# Varying a minibinder against a bacterial transcriptional repressor

The target is a bacterial transcriptional repressor: MIQRAGIDMTTKVQREAIVQELRRRGIRVTAQRVAVAEAILGTAEHLTVQEIYQRVCRHLPHITMGTIYNTLEVLMAKGLIQPLPFPGGTRYDTDPTPHVNVLCIRCGQVCDLHDDGGYLERLAELASQRTGFQPLSQQVAIYALCPSCRPR

The starting minibinder is: SDAAIAADFARLQEIFARMSPPDAIAFLQRFRRRMGAERGPRAERIRPEDYPEMLEFYRGWARARR

Predicted structure:
Amino acid sequence: MIQRAGIDMTTKVQREAIVQELRRRGIRVTAQRVAVAEAILGTAEHLTVQEIYQRVCRHLPHITMGTIYNTLEVLMAKGLIQPLPFPGGTRYDTDPTPHVNVLCIRCGQVCDLHDDGGYLERLAELASQRTGFQPLSQQVAIYALCPSCRPR
Amino acid sequence: SDAAIAADFARLQEIFARMSPPDAIAFLQRFRRRMGAERGPRAERIRPEDYPEMLEFYRGWARARR
């Protein structure tokens, strides 16, 4: 009999992929680390530490902020997430694929610009050609004013 | 229908079984982002009604990666 809740399939796929990716990157897998990674990677939102805490503690009510900070540090060090500096506090970018974040400095709205045309790959190629450095990763943020906040 | 949902479910299972872990994470994030943009933040839950759209999104995803 087919389950009606499609969330079970994608939730299981995501959890399994997260566990495998943590192992591949040499991160010791614990229930707390998986819970934090699921909270961050299971949403399209760019969460603050406080928002991550609120989501995780629903399932692990005894989790500490220290564990969350330590887990975020490990995930950042291994390249799974990246910080987005923001006037109201750091938010976290959880999309490992090349993309651009466009951030409104007034209201905090974030739009992600997908790189369907390969512009980020070309930028990395240019950087390599011009500097001789080998690109390993990139993070592109555009600080802006959203349509509601910009002048007419 | 239940039969169409079962077929789409089976196709998605095959797709996910062949994806690397980083590809599966990225694919689901980008699909949820698309849903959030179209339907608002509350629409991030993926339901069986979304499977046809997810399959179409995958076809674009696979082409872009070649």

None of these binders has been made or tested, so all structures and binding effects are predictions.

## Helix 2 and the target surface along it

The first mutant is Pro22Ala, near the start of the binder's helix 2, where the proline rests against the target's Glu21. It scores about level with the starting design and is not kept. Alanine only grazes Glu21, and binder Ala6 loses touch with target Ile2, so neither contact seems to contribute much.

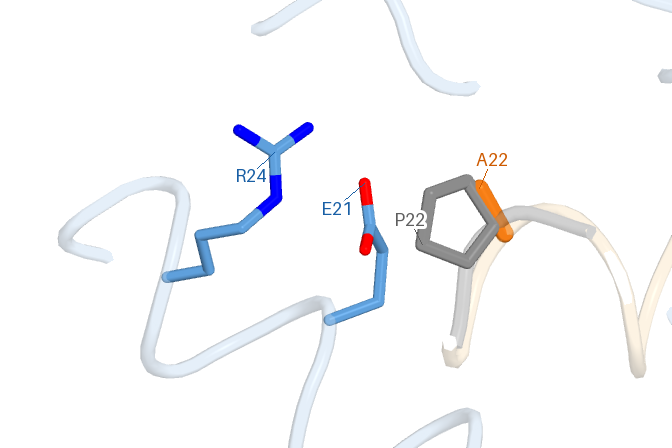
Pro22Ala beside target Glu21 and Arg24, with the old side chain in gray, the new one in orange and target residues in blue. Throughout, dashed lines are the polar contacts of just the one model drawn; the description keeps to bonds found in a majority of the models.

Farther along helix 2, Gly36Val replaces a glycine that has no steady contact with the target. This mutant is a far better predicted binder and becomes the best design so far. Valine sits against target Ala44, and binder Arg32 gains a contact with target Gly42. The added side chain probably covers a small nonpolar patch that glycine cannot reach.

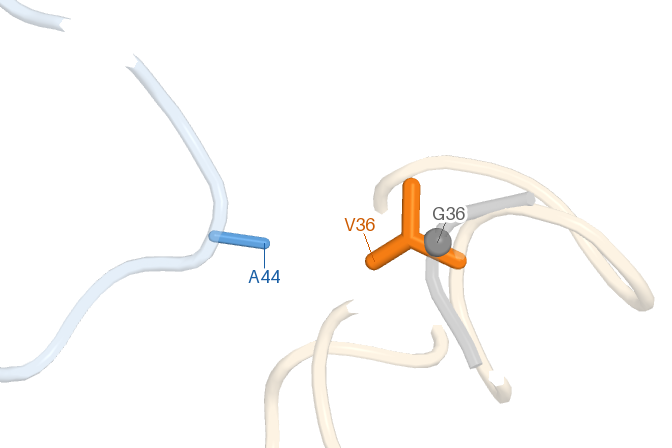
Gly36Val with target Ala44.

Ala24Ile enlarges a helix 2 residue that only brushes target Val13 and Ala17. The substitution is predicted to stabilize the complex, and it is carried forward with Val36. Isoleucine makes fuller contact with both residues, likely burying more of the target helix's hydrophobic face. Other contacts shift too, including a new salt bridge between binder Glu44 and target Arg55.

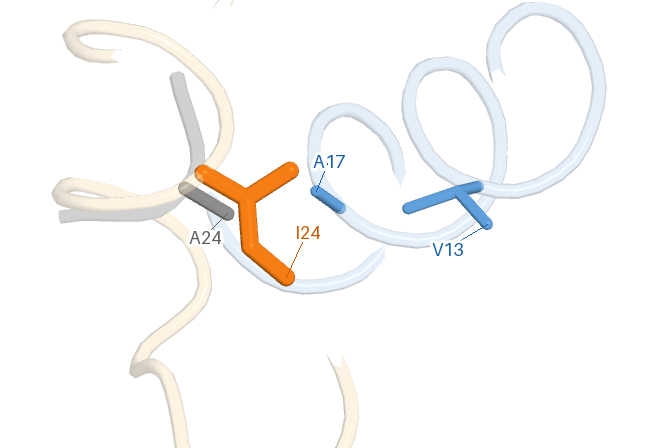
Ala24Ile with target Val13 and Ala17.

Ile24Gln+Leu28Thr puts polar side chains in place of that isoleucine and of a leucine lying against target Thr10 and Gln14. The pair scores far below the best design so far and is dropped. No reliable bound arrangement emerges. Loss of hydrophobic packing is a plausible cause, though the effect cannot be divided between the substitutions.

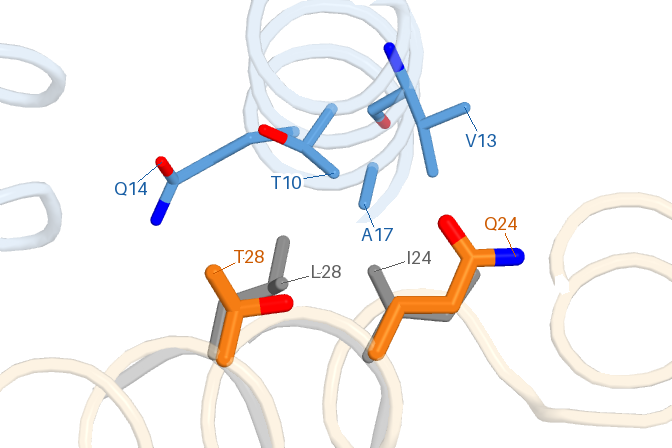
Ile24Gln+Leu28Thr laid onto the earlier design's pose, with target Thr10, Val13, Gln14 and Ala17.

Ala26Leu changes the helix 2 alanine that touches Pro96 in a target loop. It is predicted to boost binding and joins the best design so far. Yet leucine only skims target Asp95, Pro96 and Thr97. Elsewhere, binder Arg32 gains a hydrogen bond to the backbone of target Gly42, while binder Gln29 loses its packing against target Thr94. These contacts do not clearly explain the gain.

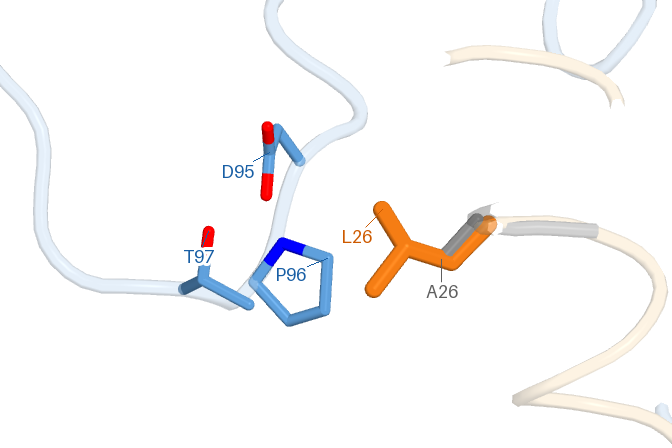
Ala26Leu with target Asp95, Pro96 and Thr97.

Ile25Trp+Arg30Leu alters two more helix 2 residues. Ile25 nestles among target Ala17, Ile18 and Glu21, while Arg30 forms a salt bridge with target Asp95 and hydrogen bonds with Thr97 and His114. The mutant is a far poorer predicted binder and is set aside. Its position on the target is uncertain. Tryptophan may be too bulky, and leucine cannot replace arginine's polar bonds, so either could be responsible.

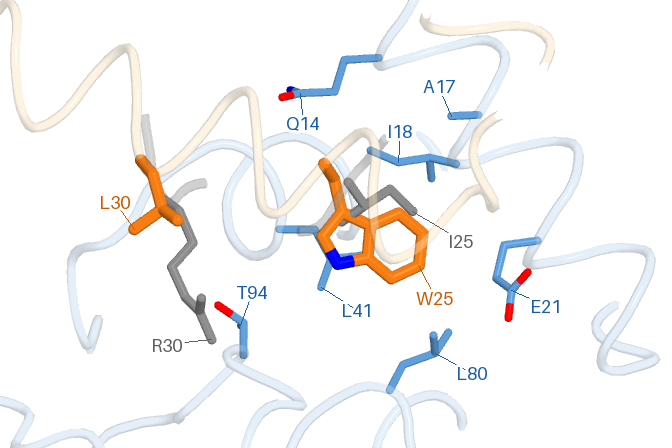
Ile25Trp+Arg30Leu with target Gln14, Ala17, Ile18, Glu21, Leu41, Leu80 and Thr94.

## The flanking helices and the target loops at Asp8 and Ala44

Asp8Ala removes a negative charge from the binder's helix 1, at a position with no steady target contact. Predicted binding is essentially unchanged, so aspartate stays. Alanine does not engage the target either, which is probably why the swap matters so little.

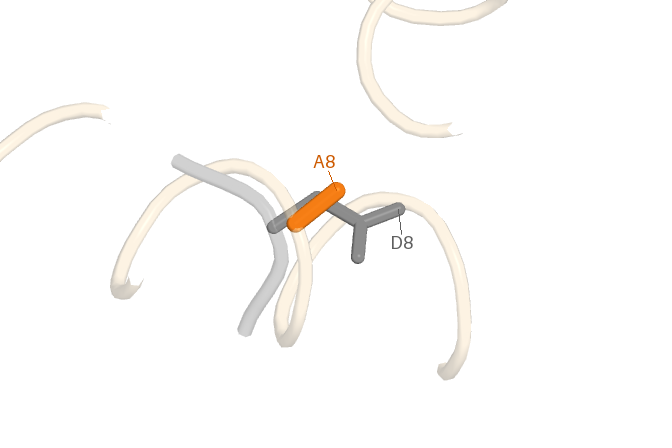
The binder's Asp8Ala, with no target residue near enough to draw.

On helix 3, Tyr51Trp replaces a tyrosine that lies against target Met9 and hydrogen-bonds to its backbone and to target Asp8. The mutant scores about the same as the best design so far and is not adopted. Tryptophan touches target Gly6 and Met9 without those hydrogen bonds, and binder Ile46 and Met54 lose contacts. The larger ring may offset the losses, or they may simply cost little.

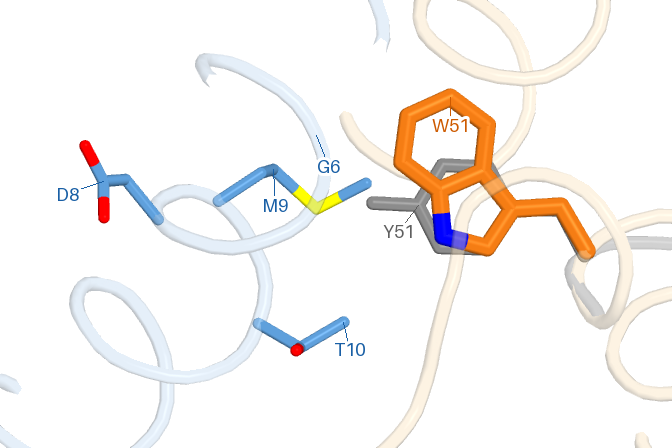
Tyr51Trp with target Gly6, Asp8, Met9 and Thr10.

Val36Ala trims the helix 2 side chain that meets target Ala44. This is predicted to diminish binding, and valine is retained. Alanine makes no steady contact, and binder Glu44 loses its hydrogen bonds to target Thr43 and the Ala44 backbone. Like glycine, alanine appears too small to reach this loop.

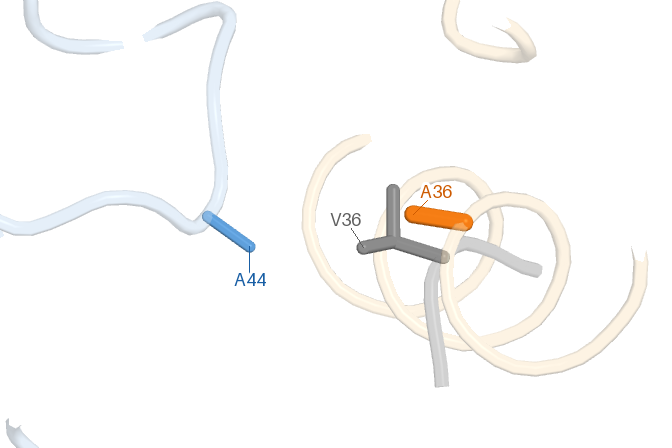
Val36Ala with target Ala44.

Phe9Glu+Pro22Ala combines a change in helix 1, where phenylalanine touches target Met9, with removal of the proline beside target Glu21. The pair scores above the best design so far, and both substitutions are carried forward. Glu9 still touches Met9, while Ala22 hardly reaches Glu21. Pro22Ala was neutral in the starting design, which hints at a role for glutamate, but Phe9Glu is not tried alone and the contacts offer no clear reason.

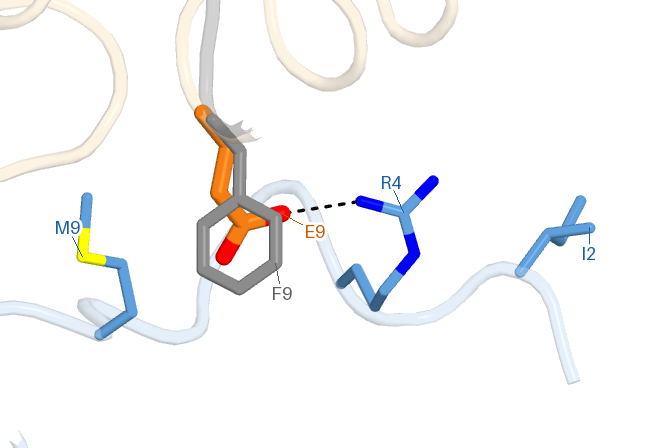
Phe9Glu with target Ile2, Arg4 and Met9.

Arg32Glu+Tyr51Phe reverses a charge on helix 2 and removes a hydroxyl from helix 3. Arg32 hydrogen-bonds to target Gln14 and the Gly42 backbone, and Tyr51 to target Asp8 and the Met9 backbone. Together the substitutions are predicted to destabilize the complex, and neither is kept. Phe51 touches target Gly6 and Met9 without hydrogen bonding. Glu32 bonds to target Thr43 and the Ala44 backbone but sits close to target Glu45, and binder Arg33 loses its hold on Ala44. Repulsion between the glutamates may add to the cost of the lost bonds, although neither substitution is isolated.

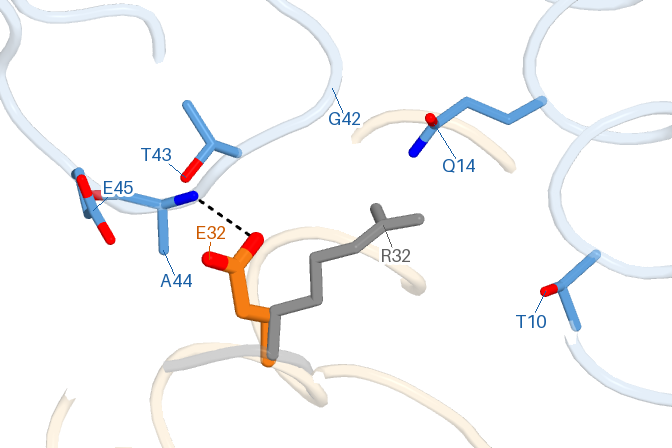
Arg32Glu with target Thr10, Gln14 and the loop from Gly42 to Glu45.

## Between target Ile18 and Leu41

Ile25Trp now appears alone, replacing the helix 2 isoleucine that fits among target Ala17, Ile18, Glu21 and Leu41. It is predicted to diminish binding sharply, so isoleucine stays. Tryptophan keeps Leu41 but trades the other partners for target Thr94 and Pro96, suggesting that its broad ring does not fit the same space. This could be enough to explain the Ile25Trp+Arg30Leu result, leaving the importance of Arg30 unresolved.

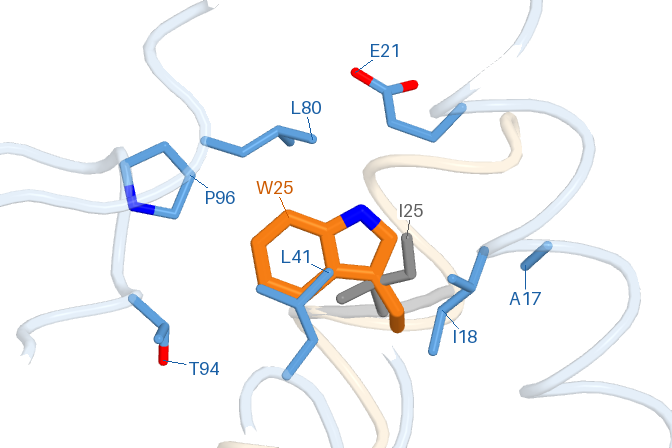
Ile25Trp with target Ala17, Ile18, Glu21, Leu41, Leu80, Thr94 and Pro96.

## Around target Met9, Thr43 and Pro96

Pro48Phe places an aromatic ring early in helix 3, where proline touches target Asp8. The mutant is neither a better nor a poorer predicted binder, and proline remains. Phenylalanine keeps that contact and also reaches target Arg4, but these charged neighbors probably offer a hydrophobic ring little benefit.

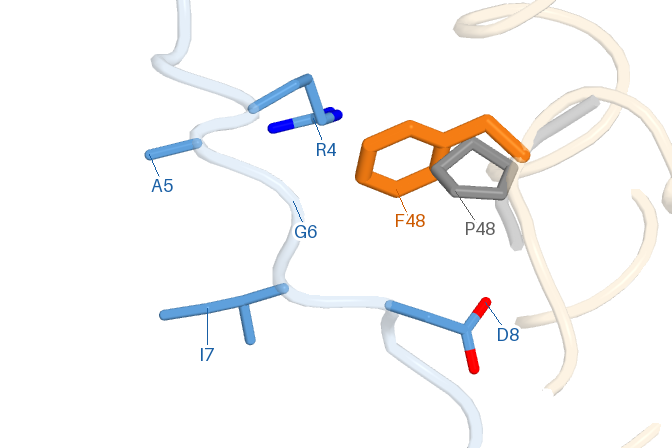
Pro48Phe with the target stretch from Arg4 to Asp8.

Tyr51Ser shrinks the helix 3 tyrosine that bonds to target Asp8 and the Met9 backbone. It scores on a par with the best design so far and is not carried forward. Serine has no steady target contact, and binder Ile46 parts from target Asp8. Since both tryptophan and serine are tolerated, position 51 seems to add little despite the tyrosine's hydrogen bonds.

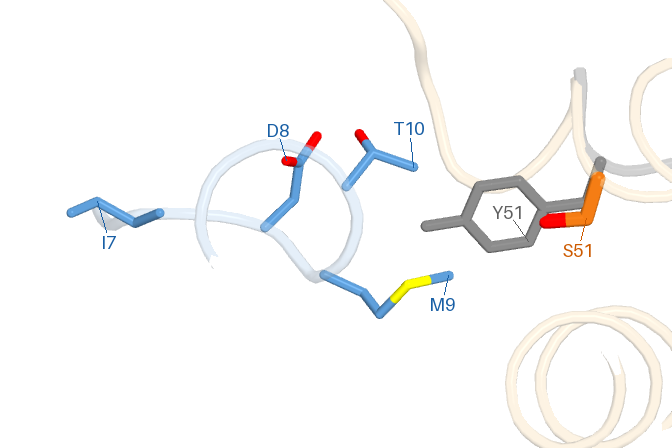
Tyr51Ser with target Ile7, Asp8, Met9 and Thr10.

Gln13Glu adds a negative charge on helix 1, where glutamine leans on target Met9. Predicted binding holds steady, and glutamine is kept. Glutamate preserves the contact, presumably because its shape is so similar, although binder Leu12 no longer touches Met9.

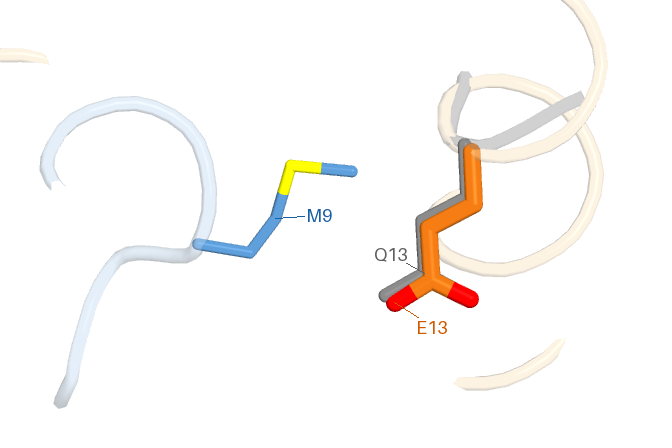
Gln13Glu with target Met9.

Leu26Gln+Glu44Arg changes helix 2 and the loop after it. Leu26 lightly touches target Asp95, Pro96 and Thr97. Glu44, though near the target's negative Glu45, hydrogen-bonds to target Thr43 and the Ala44 backbone and forms a salt bridge with target Arg55. The mutant is a poorer predicted binder and is dropped. Gln26 makes the same light contacts as leucine, whereas Arg44 loses the glutamate's bonds and brings a positive charge near Arg55. That reversal is a likely cause, but Gln26 may contribute.

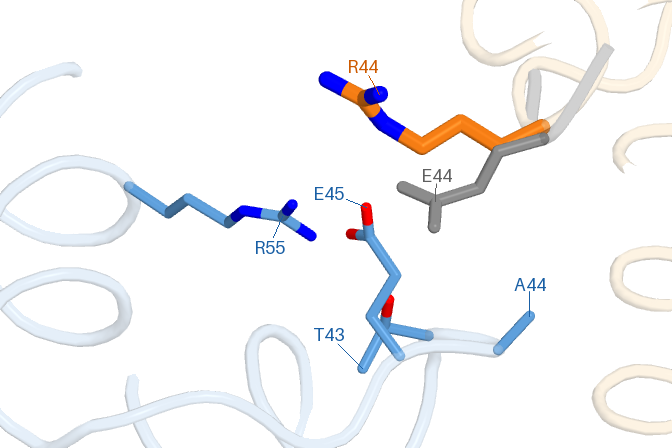
Glu44Arg with target Thr43, Ala44, Glu45 and Arg55.

## The whole interface

The best design overall is Phe9Glu+Pro22Ala+Ala24Ile+Ala26Leu+Gly36Val, a far better predicted binder than the starting design.

Its sequence is: SDAAIAADEARLQEIFARMSPADIILFLQRFRRRMVAERGPRAERIRPEDYPEMLEFYRGWARARR

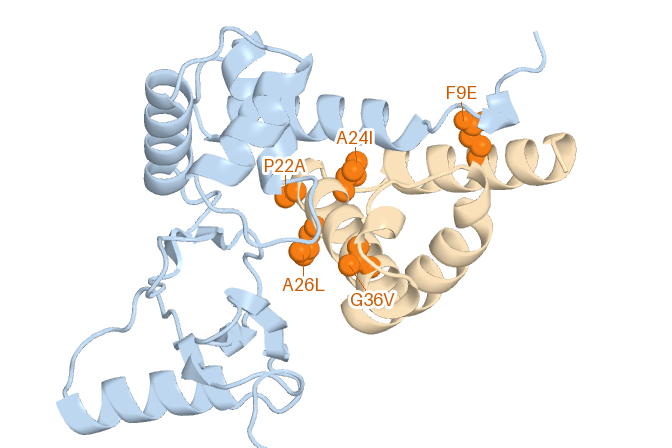
The final complex, with the target in pale blue, the binder in pale orange and side chains that differ from the start as orange spheres.

The predictions favor a binder whose helix 2 lays aliphatic side chains along the target helix from Thr10 to Glu21, with isoleucine at 24 and 25 and leucine at 28. Size matters in both directions, as isoleucine scores above alanine at 24 and far above tryptophan at 25. Valine is favored over glycine or alanine at 36, and leucine over alanine at 26, although neither makes a firm target contact in the final model.

Around this core, the predictions favor keeping binder Arg32 near target Gln14 and Gly42, and binder Glu44 near target Thr43 and Arg55, with the caveat that the evidence comes from double mutants. Glu9 and Ala22 are likewise favored as a pair. Binder positions 8, 13, 48 and 51 tolerate the single substitutions tried. The changes to avoid, by these predictions, are a bulky ring at 25, polar residues at 24 and 28 together, a very small residue at 36, and probably charge reversals at 32 and 44.